# Antibody substitutions against a Megamonas helix-turn-helix regulator

The target is a helix-turn-helix transcriptional regulator from Megamonas, or possibly one domain of it. Its site combines a helical face with neighboring strands and a lysine-bearing loop.

Target sequence: MSRLQVFILAELNVAQAFKKVRGITVKELADRIPIKSPVDTVYRNIKILIDEGFVEKGIKVGKSDSYYITEAGIVALKKEKN

Starting antibody Fv: VH: QVQLQESGPGLVKPSETLSLTCTVSGGSISSSSYWWGWIRQPPGKGLEWIGSILSSRNTDYNPSLKSRVTISVDTSKNQFSLKMNSMTAADTAVYYCAREDDYYDYSRGYYITGPFAYWGQGTLVTVSS VL: QSALTQPPSVSGAPGQRVAISCTGSSADLSDSSSVHWYQQLPRTAPKLLIYGDDKRASGVPDRFSGSQSGTSASLVITGLQPEDEADYFCQSVPSGSNDVVFGTGTKVTVL

A model of the two together, with the target as the first chain:
């Protein structure tokens, strides 16, 4: 996983975004992660994490999709932090 | 570009189960990053969302239909499917498959979601004895 | 049977302006939801026309515009052309769910 992908998973974990109804948006993620990244760069890496099964789309929040971390994503995050 | 095509029977008897398949070409359904939807339109009437699927574990249904609807995905065939039980004459409609897309709004700094950008041609399903 | 309310029909002469309203309950349409618009020509699938309240889809002429405020949204067609004769549907995606709500549809007739 890239450093940005680890920060995305870590922020989803800290925010307790563990299920569909607790998802957070790309813009909120981009504002909260410790690396400044453009919103579209964060979005592209979220799509990669979805393809890997570590993140899923949640409910709509405002005008946007939200995202949450899966159990597989939590396991992958723990391996990176060791 | 992504293209969608519905297939399945055009005639279903009352109380039987409808099964439709949407075949996707020019793109991959396996990414789990797009909502794939079923929408129907009774003749001369408006559009009704039936449900959408992201993955086998992430499906949303119209609350009024969810008791008799199942949407599934087959990534090996690049297809997703609709099963609707207990068909009645009121279920006679053109059935569409479609994909939701996300759009970045540079002026507002976020992604807009929810529009169905790609549609199949539709298939008429008639419920008749 | 949640649906957004649209006028059944509107008409105008070539070159005129027509407006199509789309209204709903606050649960179905608010400042916190996106509104999308579709054009459906006779015997064809719907085509995305406006997304995110006011953004034109690729290839859509600038005579089509959208807006949203409160529980109401509007599609405006200026410089009405004969090929604009079609059915138009609004769609909302309410915040707090993944439910999709369509409008009742409006037939635009070019006189």
């Amino acid at each position: 996983m890239s450093r940005l992908q680890v920060f995305i998973l870590a922020e989803l974990n800290v925010a307790q975004a563990f299920k569909k109804v607790r998802g957070i948006t790309v813009k909120e993620l981009a504002d909260r992660i410790p690396i400044k990244s453009p919103v579209d760069t964060v979005y592209r890496n979220i799509k990669i994490l979805i393809d890997e099964g570590f993140v899923e789309k949640g409910i709509k929040v405002g005008k946007s999709d939200s995202y949450y971390i899966t159990e597989a994503g939590i396991v992958a995050l723990k391996k990176e932090k060791n | 570009q992504v293209q969608l095509q519905e297939s399945g029977p055009g005639l279903v008897k009352p109380s039987e189960t409808l099964s439709l398949t949407c075949t996707v070409s020019g793109g991959s359904i396996s990414s789990s990053s797009y909502w794939w939807g079923w929408i129907r339109q009774p003749p001369g009437k408006g559009l009704e969302w039936i449900g959408s699927i992201l993955s086998s574990r992430n499906t949303d249904y119209n609350p009024s239909l969810k008791s008799r609807v199942t949407i599934s995905v087959d990534t090996s065939k690049n297809q997703f499917s609709l099963k609707m039980n207990s068909m009645t004459a009121a279920d006679t409609a053109v059935y569409y498959c479609a994909r939701e897309d996300d759009y970045y709004d540079y002026s507002r700094g976020y992604y807009i979601t929810g529009p169905f950008a790609y549609w199949g041609q539709g298939t008429l399903v008639t419920v008749s004895s | 049977q949640s649906a957004l309310t649209q006028p059944p029909s509107v008409s105008g002469a070539p070159g005129q302006r027509v407006a199509i309203s789309c209204t709903g309950s606050s649960a179905d349409l608010s400042d916190s939801s996106s509104v999308h618009w579709y054009q459906q020509l006779p015997r064809t699938a719907p085509k995305l026309l406006i997304y995110g309240d006011d953004k034109r889809a690729s290839g859509v002429p600038d005579r089509f515009s959208g807006s949203q405020s409160g529980t109401s949204a509007s599609l405006v067609i200026t410089g009405l052309q004969p090929e604009d004769e079609a059915d138009y549907f609004c769609q909302s995606v309410p915040s707090g769910s993944n439910d999709v709500v369509f409008g009742t549809g409006t037939k635009v007739t070019v006189l």

Numbering is sequential along each chain. Binder residues are marked heavy or light, and their contact partners are the target's. Every structure and outcome here is computed, not measured. Each mutant is compared with the parent sequence, the best design up to that point.

## Heavy L54F and light D53E

Heavy L54 packs against K57, and light D53 forms a salt bridge with K63. With both substitutions, predicted binding is improved, and the mutant becomes the parent sequence. Heavy F54 reaches I50 and E56 as well as K57, while light E53 keeps the bridge and lies along K63. Either larger side chain may help by covering more surface.

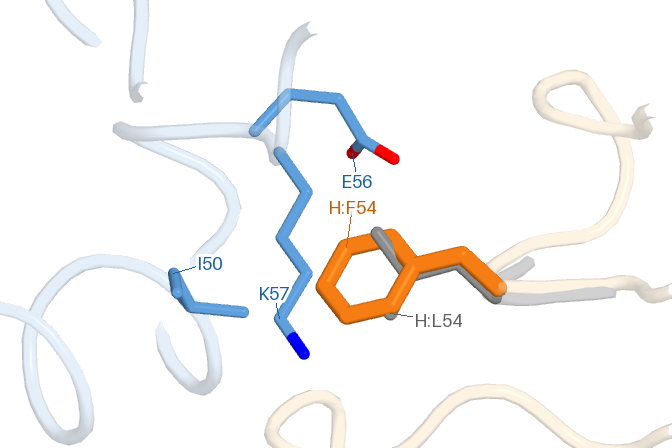
Heavy L54F beside I50, E56 and K57, with the old side chain gray, the new one orange and target residues blue. Dashes in these pictures mark polar contacts in a single prediction; the discussion ignores those that don't recur across predictions.

## Heavy Y104N and heavy Y111R

Heavy Y104 rests on V39, and heavy Y111 on V39, D40 and Y43. Predicted affinity falls sharply. No reliable complex emerges, so the cause is uncertain, though removing both rings may leave this helix poorly covered.

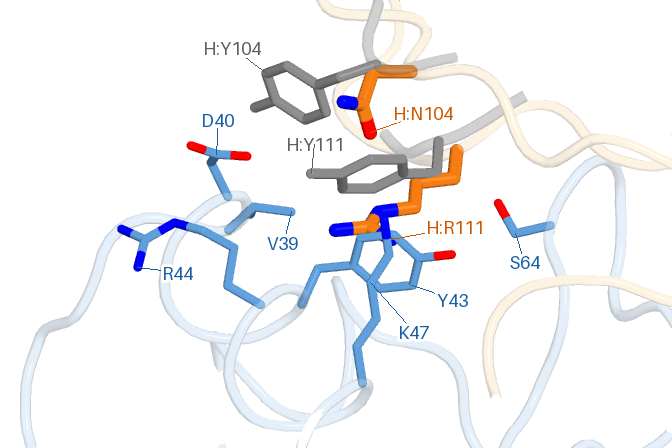
Heavy Y104N and Y111R, overlaid on the parent pose, near V39, D40 and Y43.

## Heavy D60W and light S34I

Heavy D60 pairs with K20, and light S34 hydrogen-bonds to the K63 backbone. The calculation strongly disfavors this mutant and cannot place it with confidence. Neither hydrophobic side chain can reproduce the polar contact it replaces, which may be the reason.

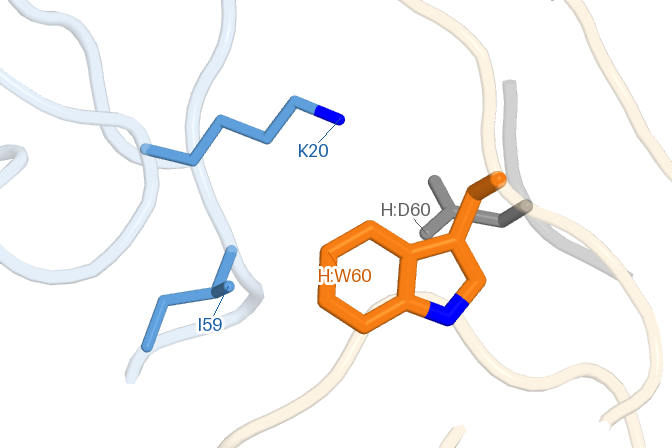
Heavy D60W beside K20 and I59.

## Heavy G109F and light S97N

Heavy G109 grazes K27 and V39, while light S97 bonds to K60, backbone to backbone. The pair is expected to hurt binding badly. Without a dependable model, the loss cannot be traced to either position.

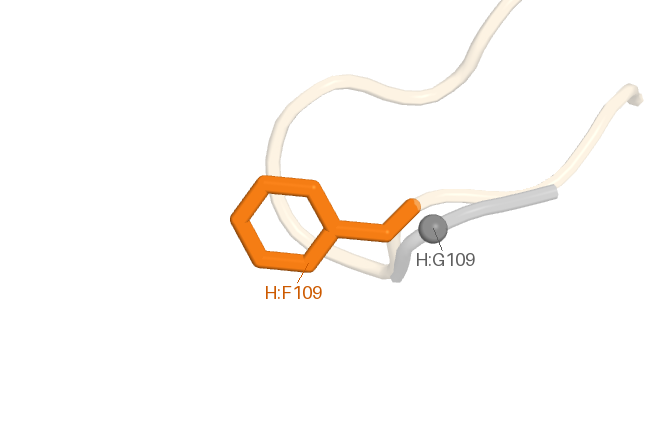
Heavy G109F, overlaid on the parent pose, with no target residue close enough to draw.

## Heavy Y34G and light S34K

Heavy Y34 only brushes K57, and light S34 bonds to the K63 backbone. Predicted binding is greatly reduced, and the pose is unresolved. Lysine may be repelled by K63, or glycine may loosen the first heavy loop.

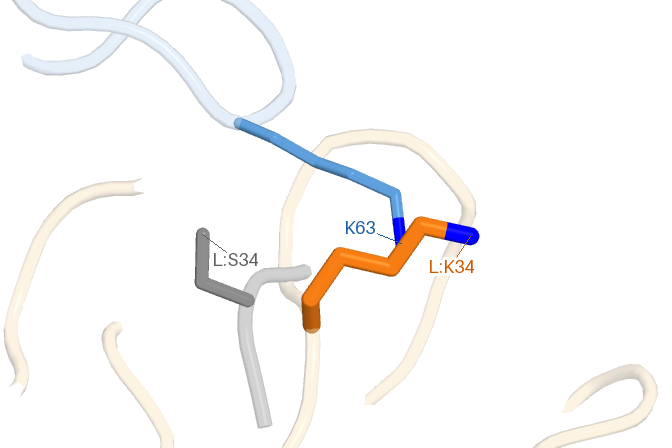
Light S34K, overlaid on the parent pose, near K63.

## Heavy W35S and heavy Y111R

Heavy W35 lies against K57, and heavy Y111 covers V39, D40 and Y43. Predicted affinity rises substantially, and both substitutions are carried forward. Heavy S35 hydrogen-bonds to K57. Heavy R111 forms a salt bridge with D40 while keeping the Y43 packing and a backbone bond to S64.

Arginine plausibly suits an aromatic surface flanked by acids. Its earlier showing may therefore reflect heavy Y104N, or a need for heavy W35S alongside it.

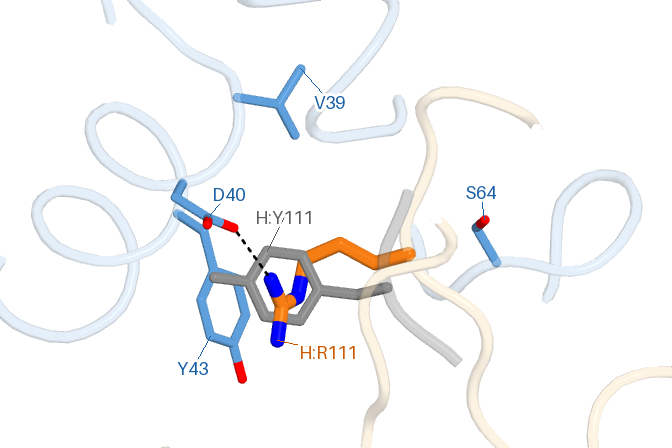
Heavy Y111R among V39, D40, Y43 and S64.

## Heavy S33G and light S97R

Heavy S33 hydrogen-bonds to K47, and light S97 pairs with the K60 backbone. This mutant is predicted to diminish binding severely. Both bonds disappear, as does one from light N98 to K60. Glycine lacks the hydroxyl, and arginine may displace the light loop from the target's strand.

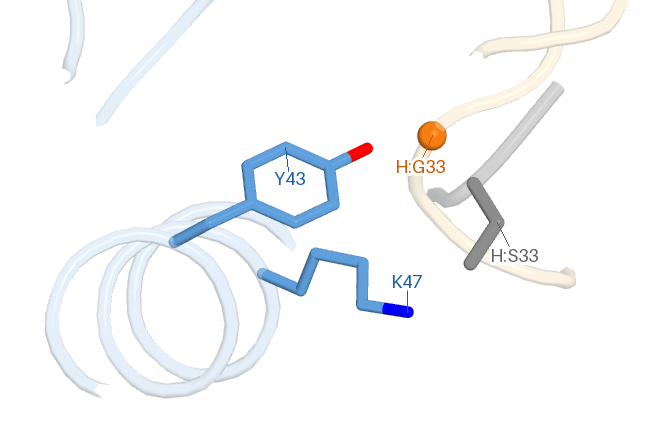
Heavy S33G near Y43 and K47.

## Heavy N58S and light S97N

Heavy N58 bonds to K20 and the K57 backbone and packs against E56, while light S97 holds the K60 backbone. Predicted binding drops steeply. Both replacements make only glancing contact. Serine is probably too short to span the asparagine's partners, and the lost backbone bond at light 97 suggests that this side chain influences loop shape.

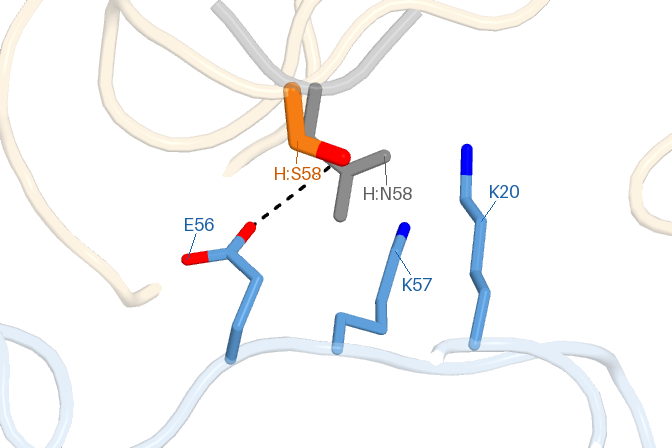
Heavy N58S near K20, E56 and K57.

## Heavy S31Y and heavy G109Q

Heavy S31 has no persistent contact, and heavy G109 skims K27 and V39. The calculation favors this mutant, which becomes the parent sequence. Heavy Q109 packs on V39, whereas heavy Y31 merely brushes D51. Nearby, heavy D102 gains a salt bridge to K47 and heavy S55 a bond to E56, though heavy S33 and S35 lose their hydrogen bonds. The benefit could come from the new packing or from this rearrangement.

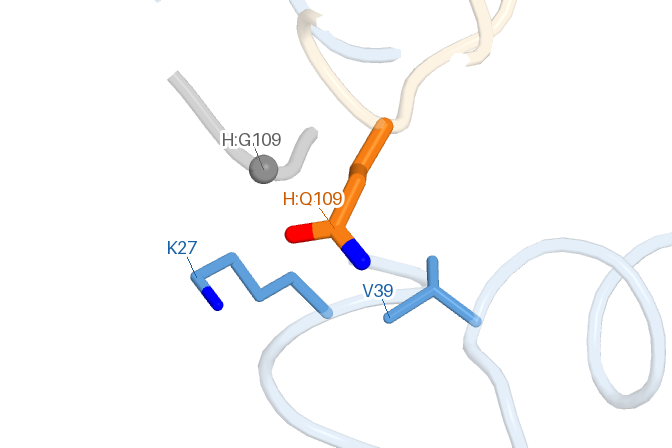
Heavy G109Q near K27 and V39.

## Light D31T and light S95R

Light D31 sits at the edge of K63, and light S95 fits against G62, bonding to its backbone. Predicted affinity falls a long way. Neither new residue keeps a steady contact. Arginine is probably too large and too positive for this lysine-flanked turn, although the lost acid may also matter.

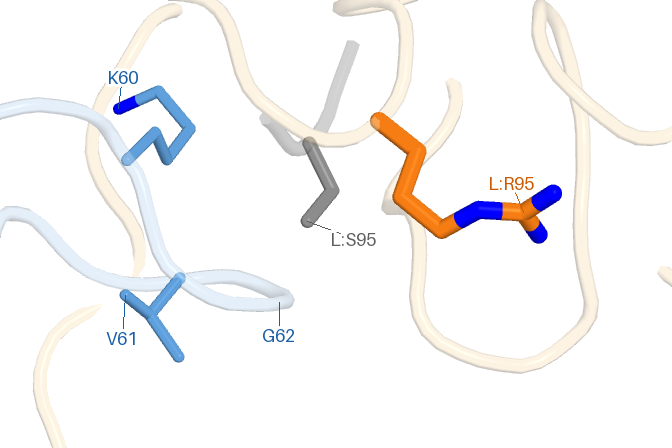
Light S95R beside K60, V61 and G62.

## Heavy Q109D and light S34D

Heavy Q109 packs on V39, and light S34 now hydrogen-bonds to K60. Predicted binding is reduced. Heavy D109 still touches V39, and light D34 forms a salt bridge with K63, but heavy D102 loses K47 and heavy Y104 and Y106 lose some packing on the helix. The new charge pair apparently does not compensate.

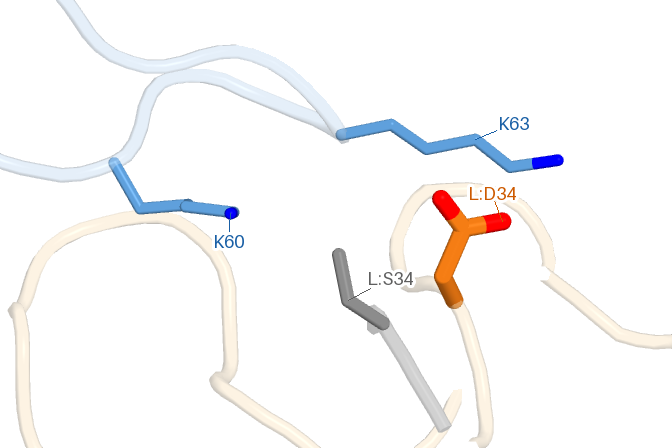
Light S34D beside K60 and K63.

## Heavy F54L and heavy R111Y

Heavy F54 covers I50 and K57, while heavy R111 packs on Y43 and now pairs with D65. Restoring the starting residues is strongly disfavored by the calculation. Leucine no longer reaches I50, and tyrosine packs on D40 and Y43 without a salt bridge. This supports the value of the phenylalanine and arginine together, without apportioning it.

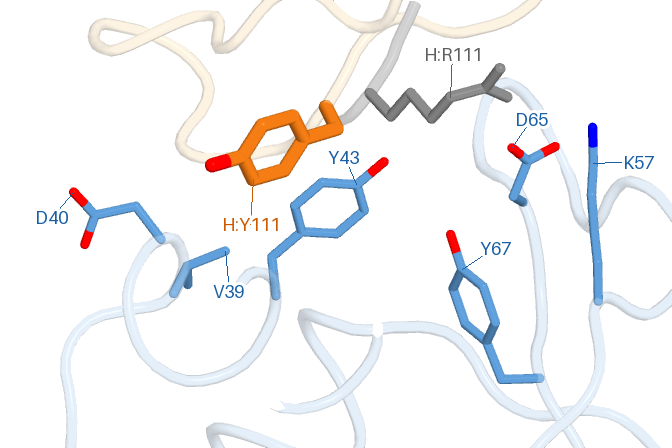
Heavy R111Y among V39, D40, Y43 and D65.

## Heavy D102N and light S32R

Heavy D102 hydrogen-bonds to Y43 and pairs with K47. Light S32 touches G62 and bonds to K60 through its backbone. The changes are expected to hurt greatly, and no trustworthy pose results. Both make the binder more positive opposite lysines, a plausible cause.

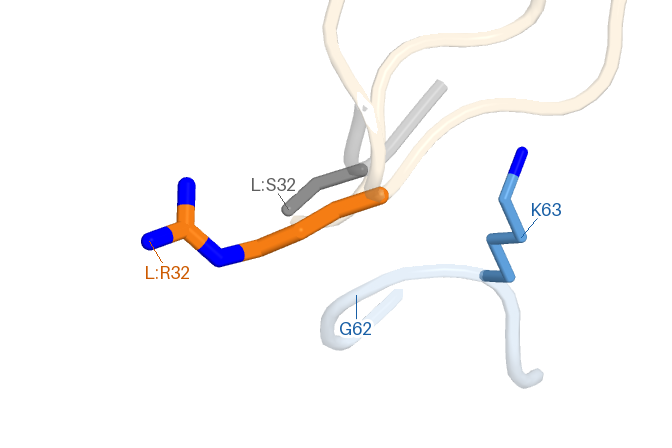
Light S32R, overlaid on the parent pose, near G62 and K63.

## Heavy Y31N and heavy S32H

Heavy Y31 brushes D51, and heavy S32 hydrogen-bonds to it. Predicted binding is essentially unchanged, so the parent sequence stays. Heavy H32 keeps the bond and adds packing on I50, while heavy N31 loses contact. This edge seems tolerant, unless the effects cancel.

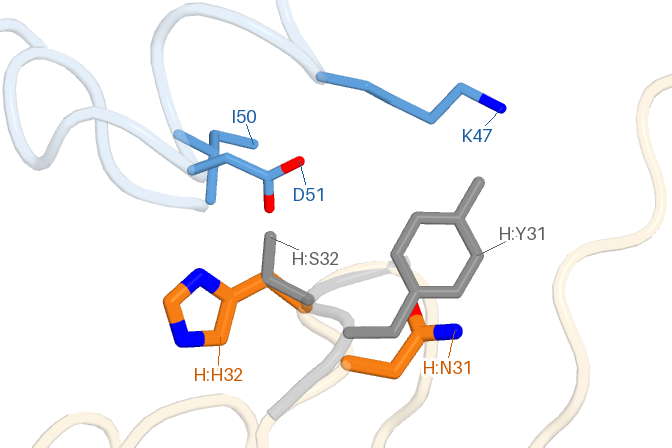
Heavy Y31N and S32H near K47, I50 and D51.

## Heavy F54D and light S95Y

Heavy F54 rests on I50 and K57, and light S95 on G62. Predicted affinity plunges, with no credible complex to inspect. Aspartate would put a charge beside hydrophobic I50 and acidic E56, and tyrosine may crowd the turn.

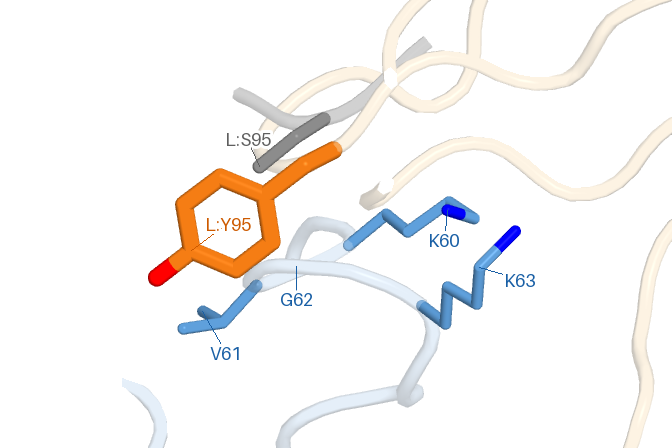
Light S95Y, overlaid on the parent pose, near K60, V61, G62 and K63.

## Heavy N58K and heavy D102E

Heavy N58 links K20, E56 and the K57 backbone, and heavy D102 engages Y43 and K47. The calculation heavily disfavors the mutant and leaves its placement uncertain. Lysine could repel K20, while glutamate keeps the charge but may be too long.

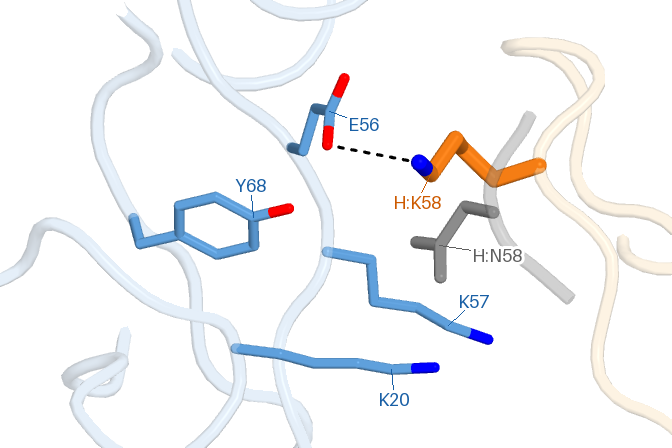
Heavy N58K near K20, E56 and K57.

## Heavy Y31R and heavy D60W

Heavy Y31 lightly touches D51, and heavy D60 pairs with K20. These substitutions are predicted to diminish binding. Heavy R31 forms no salt bridge with D51. Heavy W60 packs on K20, G58 and I59, but that surface seems a poor exchange for the charge pair, consistent with the earlier mutant containing it.

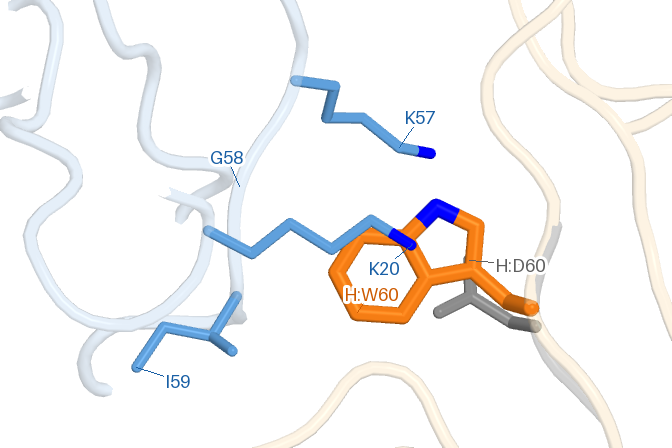
Heavy D60W beside K20, G58 and I59.

## What the target wants from a binder

The best design carries heavy S31Y, W35S, L54F, G109Q and Y111R with light D53E. Its modelled interface is confident, and its predicted binding is far better than at the start.

Final sequences: VH: QVQLQESGPGLVKPSETLSLTCTVSGGSISYSSYSWGWIRQPPGKGLEWIGSIFSSRNTDYNPSLKSRVTISVDTSKNQFSLKMNSMTAADTAVYYCAREDDYYDYSRQYRITGPFAYWGQGTLVTVSS VL: QSALTQPPSVSGAPGQRVAISCTGSSADLSDSSSVHWYQQLPRTAPKLLIYGEDKRASGVPDRFSGSQSGTSASLVITGLQPEDEADYFCQSVPSGSNDVVFGTGTKVTVL

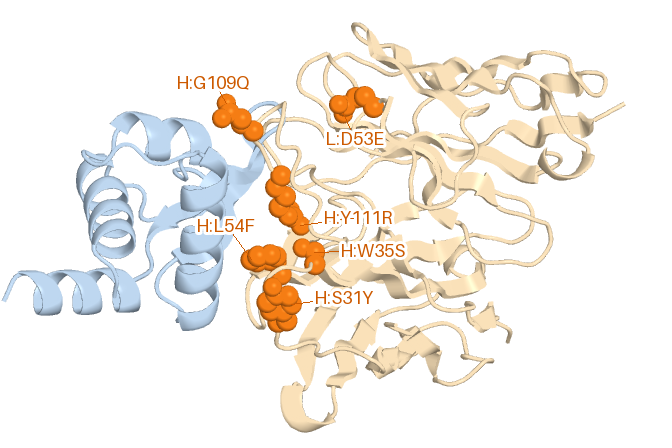
The final complex, with the target pale blue, the binder pale orange and side chains that differ from the start as orange spheres.

Because substitutions came in pairs, preferences at single positions remain inferences. On the helical face, the predictions favor arginine at heavy 111 against Y43 and near D40 or D65, in the company of serine at heavy 35. They also favor keeping tyrosine at heavy 104, glutamine at heavy 109 on V39, and an aromatic ring at heavy 54 across I50 and K57.

The target's lysines appear best met by acids: heavy D60 for K20, heavy D102 for K47 and light E53 for K63. Heavy N58 supplies an amide that reaches several partners. Along K60 to K63, the predictions favor the existing small residues, notably serines at light 32, 34, 95 and 97, which allow close hydrogen bonding.

The changes to avoid, by these calculations, are bulk or positive charge against that loop, and trading an established polar contact for hydrophobic surface.